Scientist: What are we starting from?

Colleague: The target is an HPF/RaiA family ribosome-associated protein from Polaromonas, and the binder is a 63-residue minibinder. All structures and outcomes here are computed, so the rankings reflect predictions rather than measured affinities.

Scientist: Here is the target: MQVIFESRDTEGRQFQALAEQRVRFVLRRLSWLVPQANIRLSDVNGPRGGIDKRCQVEFTTQGSGRIISTATAANWRAALEGALARAARRIVRSVQRSQVRERMQPRQALFATDL

And the starting binder: MPPPPLSPEDLAFQIAFYIDILAELMRRRRRGSNSRRERELERAIAEDARELVRRFVDYARRA

How does it sit?

Colleague: Its first helix lays Phe13, Phe17 and Ile21 on a hydrophobic target patch including Val26, Leu30, Ala88 and Val92. Its second puts Leu41 against target Leu30 and pairs Asp48 with target Arg28 and Arg29.

Scientist: What does L41W do in the second helix?

Colleague: The mutant ranks higher and becomes the running best. Tryptophan keeps the contact with target Leu30, adds Trp32 and Val95, and hydrogen-bonds to Arg29's backbone. Its broader surface may help, though the pose also shifts.

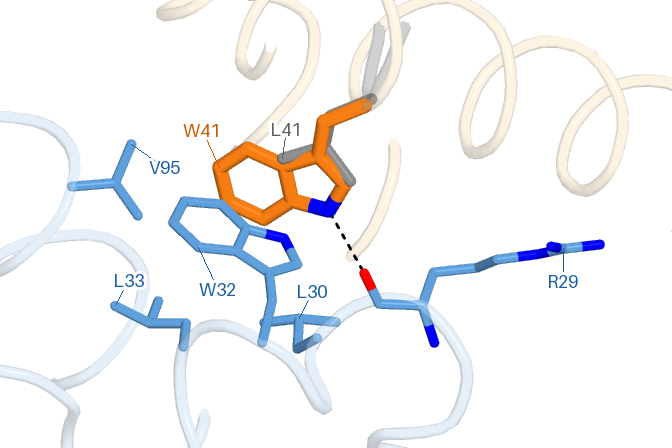
L41W near target Arg29, Leu30, Trp32 and Val95, with the old side chain gray, the new orange and target residues blue. Each close-up shows one of several predicted models, with close polar atoms joined by dashes; some don't hold up in repeat predictions, and the text doesn't count them.

Scientist: And A60V, near that helix's end?

Colleague: Predicted affinity decreases. Neither residue touches the target consistently. The binder repositions, but local contacts don't explain why.

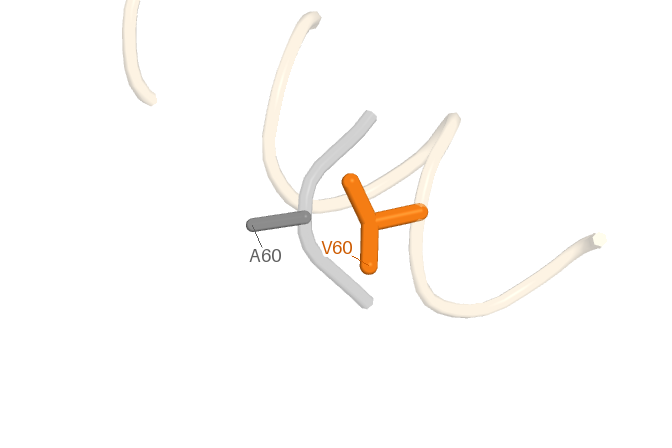
A60V, with no target residue close enough to draw.

Scientist: What about L6V, D10E and F17R together?

Colleague: Computed binding goes down. Binder Val6 loses target Phe25, and Glu10 keeps the salt bridge to target Arg22 but not Arg77. Arg17 gives up much of phenylalanine's hydrophobic packing and pairs with target Glu81. Any of these could contribute.

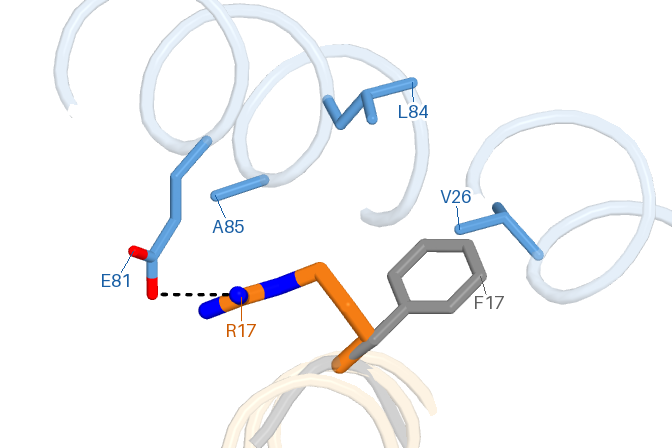
F17R near target Val26, Glu81, Leu84 and Ala85.

Scientist: The loop mutations P4K and S35T?

Colleague: They underperform in silico. Lys4 loses proline's contact with target Gln21, while binder position 35 only grazes the target either way. Losing proline's rigidity might explain the shifted pose.

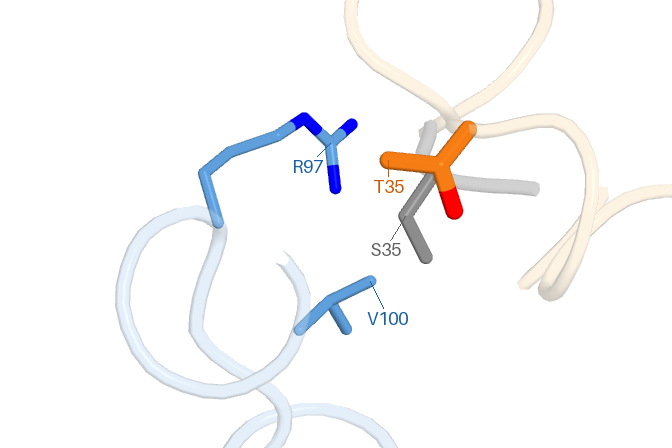
S35T near target Arg97 and Val100.

Scientist: How about L6I, R37N and D48N?

Colleague: That mutant ranks far lower, with no reliable placement. The original residues met target Phe25, Trp32 and the Arg28–Arg29 pair, respectively. Neutral asparagine cannot replace Asp48's salt bridges, a plausible cause that isn't isolated.

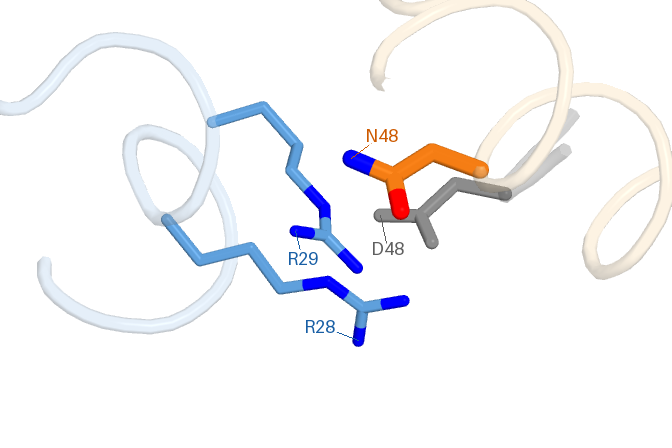
D48N laid onto the earlier pose, beside target Arg28 and Arg29.

Scientist: P3F with W41I?

Colleague: Predicted affinity increases, and both carry forward. In the binder's opening loop, position 3 trades target Gln21 for Phe25 and Arg28, both good partners for an aromatic ring. Ile41 retains only target Trp32, so the loop's gain may offset lost packing.

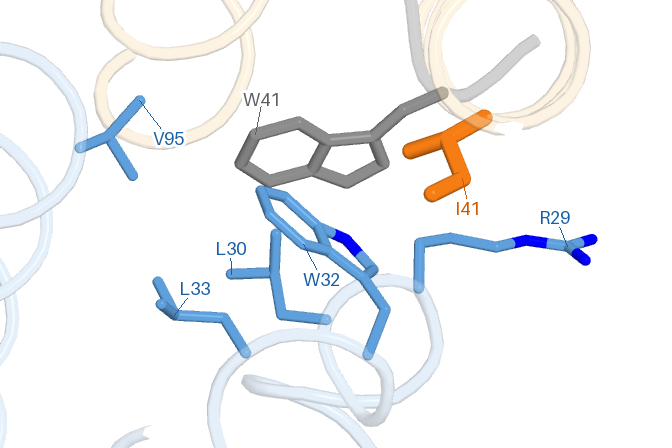
W41I near target Arg29, Leu30, Trp32 and Val95.

Scientist: What happens with L52V in the second helix?

Colleague: Computed binding goes down sharply. Leucine only brushes target Phe25, and valine makes no lasting contact, which hardly explains the drop. Perhaps leucine supports the binder's own fold better.

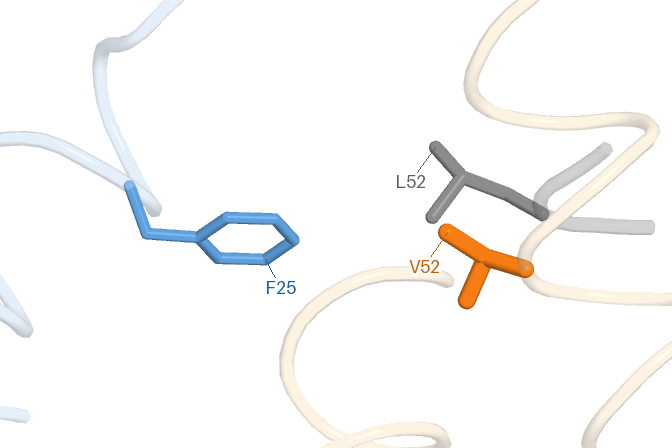
L52V near target Phe25.

Scientist: And F13I with F17S in the first helix?

Colleague: The mutant underperforms badly in silico. The rings covered target Val26, Ala88 and their hydrophobic neighbours. In the altered pose, Ile13 meets target Glu81 and Ser17 scarcely reaches anything, suggesting that these smaller residues cannot fill the patch.

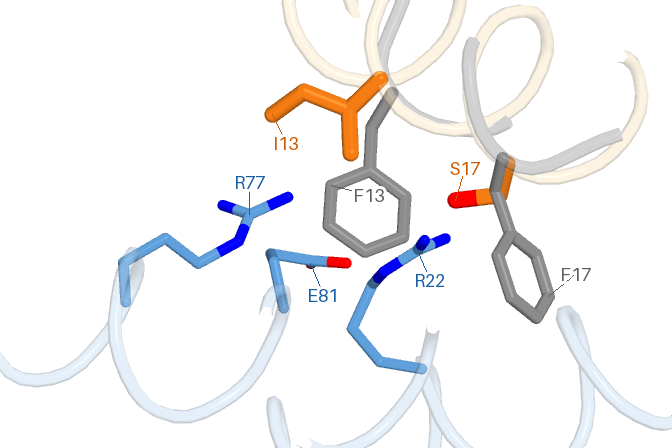
F13I and F17S near target Arg22, Arg77 and Glu81.

Scientist: D20M and E24A, further along?

Colleague: That pair ranks lower. Met20 touches target Val92 as aspartate did, and Ala24 keeps target Val95 while adding Gln96. These contacts offer no clear explanation.

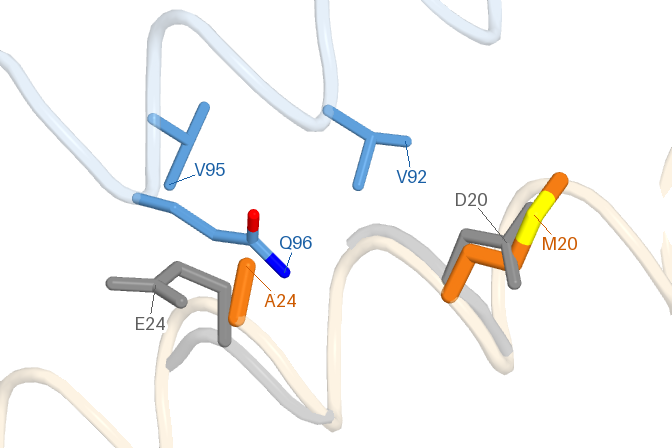
D20M and E24A near target Val92, Val95 and Gln96.

Scientist: What do F3W and I45H do?

Colleague: Predicted affinity decreases greatly. Trp3 keeps target Phe25 but loses Arg28. His45, in the second helix, keeps target Arg29 and adds Leu30, where a polar ring may fit poorly. Their effects can't be separated.

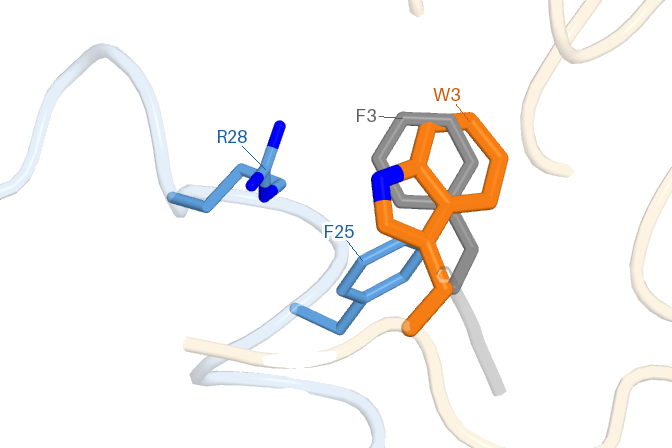
F3W near target Phe25 and Arg28.

Scientist: L6F plus E24K?

Colleague: Computed binding goes down. Phe6 meets target Phe25 as leucine did, while Lys24 swaps target Val95 for Val92 and a hydrogen bond to Gln96. The charge reversal may be unfavorable beside this arginine-rich target helix.

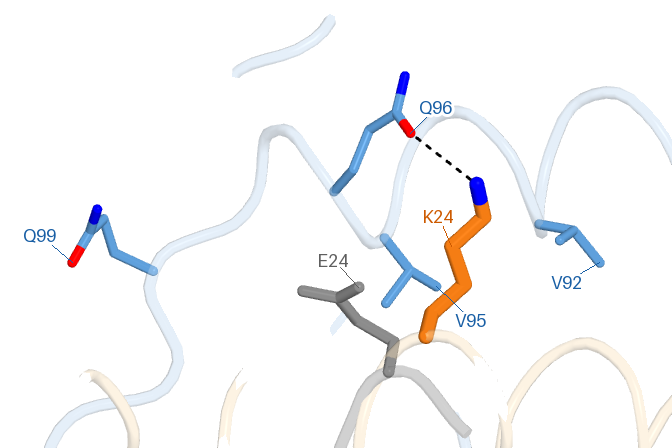
E24K near target Val92, Val95 and Gln96.

Scientist: How do F13K, F17I and D48S fare?

Colleague: They rank far lower. Lys13 barely reaches the target, Ile17 contacts only target Ala85, and Ser48 loses the salt bridges to target Arg28 and Arg29. Hydrophobic coverage and charge pairing fall away together, and the binder moves.

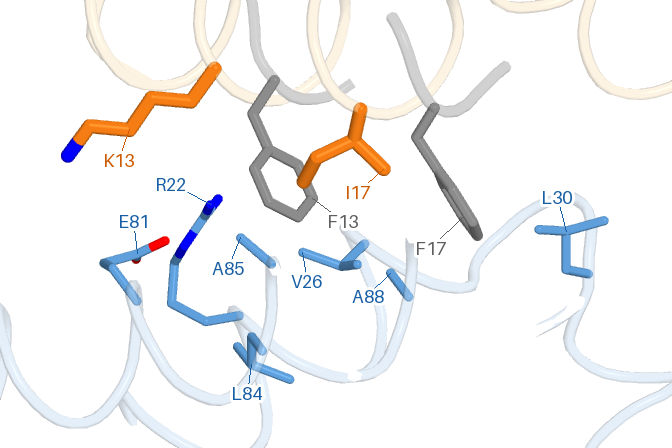
F13K and F17I near target Val26, Glu81, Ala85 and Ala88.

Scientist: What about E24A, R28K and I41L?

Colleague: This mutant outperforms the running best in silico and replaces it. Ala24 moves from target Val95 to Gln96. Binder Lys28 keeps arginine's hydrogen bonds to target Val95 and Ser98 and adds one to Ser98's backbone. Leu41 extends from target Trp32 to Arg29 and Leu30. Better fit at either helix could help, though E24A also appeared in a lower-ranked mutant.

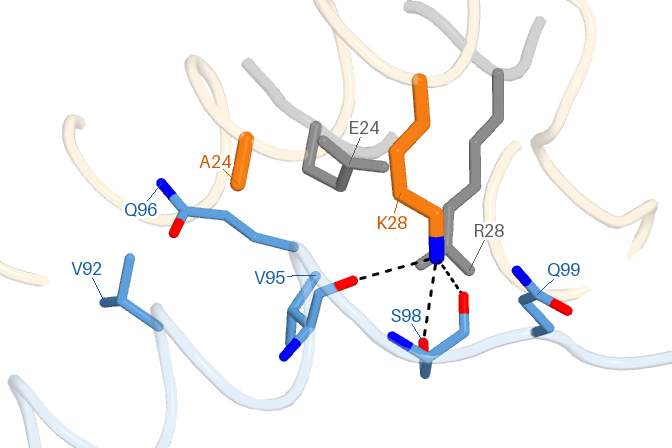
E24A and R28K near target Val95, Gln96 and Ser98.

Scientist: S33R with A44Q?

Colleague: Predicted affinity is about unchanged, so neither is kept. Arg33, in the connecting loop, skims target Val100 where serine had no stable partner. Gln44 rests against target Arg29 just as alanine did.

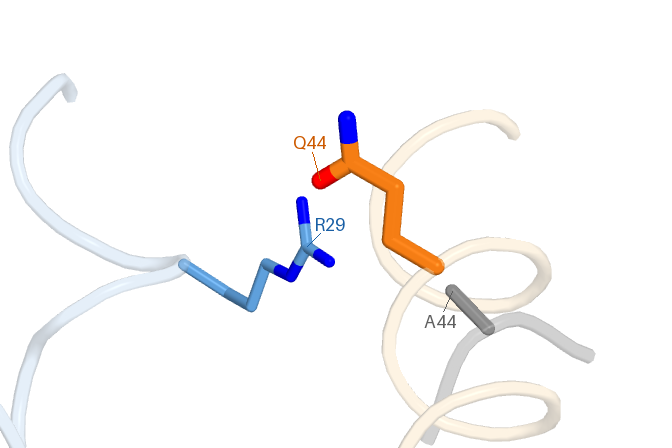
A44Q beside target Arg29.

Scientist: And S33R with R37K?

Colleague: It ranks about level, and the running best stays. Arg33 again just reaches target Val100. Lys37 preserves arginine's contact with target Trp32, probably because both offer a long, positively charged side chain.

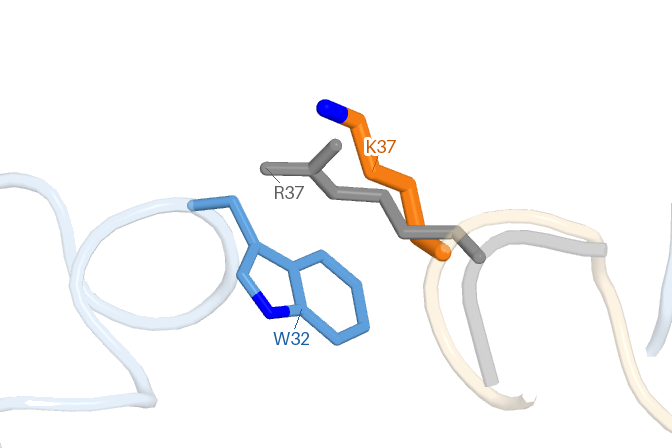
R37K beside target Trp32.

Scientist: Q14M and D48W, one in each helix?

Colleague: Computed binding goes down steeply. Met14 loses glutamine's hydrogen bond to the backbone of target Val26. Trp48 lies against target Phe25, Arg28 and Arg29 but forms no salt bridges. The pose changes, and added bulk seems a poor substitute for polar pairing.

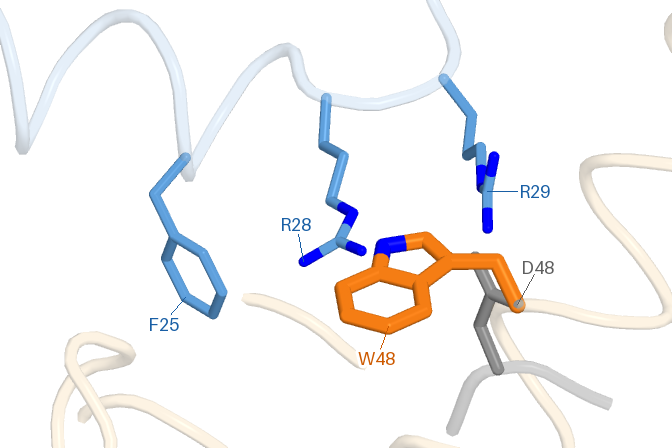
D48W near target Phe25, Arg28 and Arg29.

Scientist: R27T and L41M?

Colleague: Computed binding holds roughly steady, and neither carries forward. Thr27 loses a marginal contact with target Gln96. Met41 releases target Arg29 but keeps Leu30 and Trp32, apparently enough for another flexible hydrophobic residue.

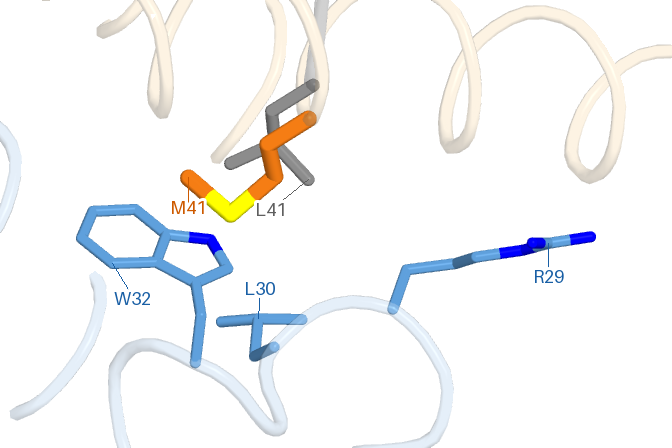
L41M near target Arg29, Leu30 and Trp32.

Scientist: F17H with L41F?

Colleague: The pair underperforms in silico. Phe41 keeps leucine's partners, whereas His17 retains only target Ala88 and Ile91, losing Val26, Leu27, Leu30 and Val92. The smaller, more polar ring is the likelier cause.

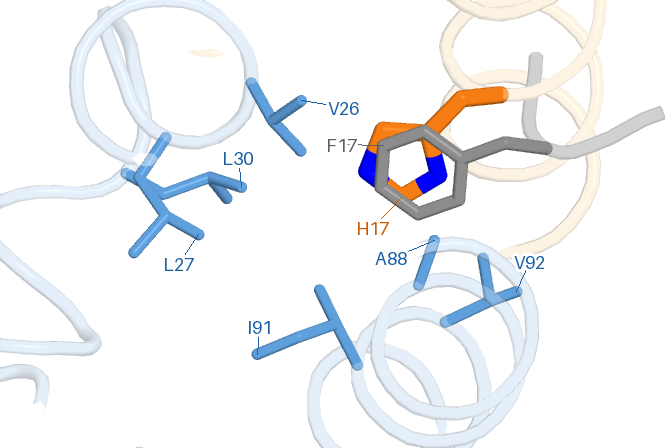
F17H near target Val26, Leu30, Ala88 and Ile91.

Scientist: Which design is best overall?

Colleague: The one carrying P3F, E24A and R28K, with position 41 back at leucine. It ranks far higher than the start, and its interface is confidently predicted.

Its sequence: MPFPPLSPEDLAFQIAFYIDILAALMRKRRRGSNSRRERELERAIAEDARELVRRFVDYARRA

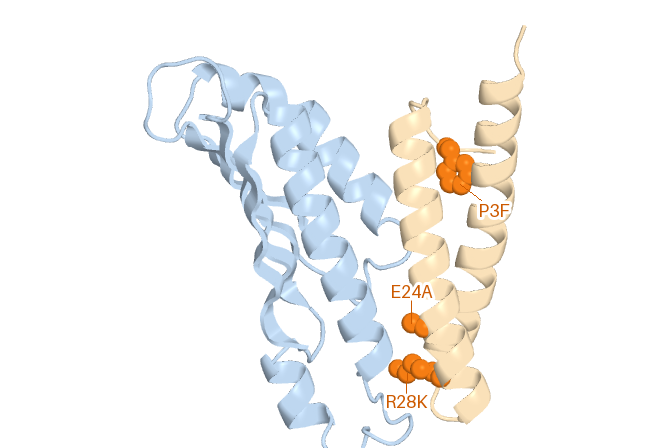
The final complex, with the target pale blue, the binder pale orange and side chains that differ from the start as orange spheres.

Scientist: So what does this target want from a binder?

Colleague: The predictions favor phenylalanines at binder positions 13 and 17 over the hydrophobic patch, and Phe3 against target Phe25 and Arg28. Around these they favor polar matches: Asp48 with target Arg28 and Arg29, Asp10 with target Arg22 and Arg77, and Gln14 and Lys28 donating hydrogen bonds to the target's backbone. Binder position 41 accepts several hydrophobic side chains near target Leu30 and Trp32.

They disfavor small or polar replacements at binder positions 13 and 17, and losing the charge at 48, though those lessons come from combined mutations. Valine at 52 or 60 lowers predicted affinity on its own, so positions with little target contact also need care.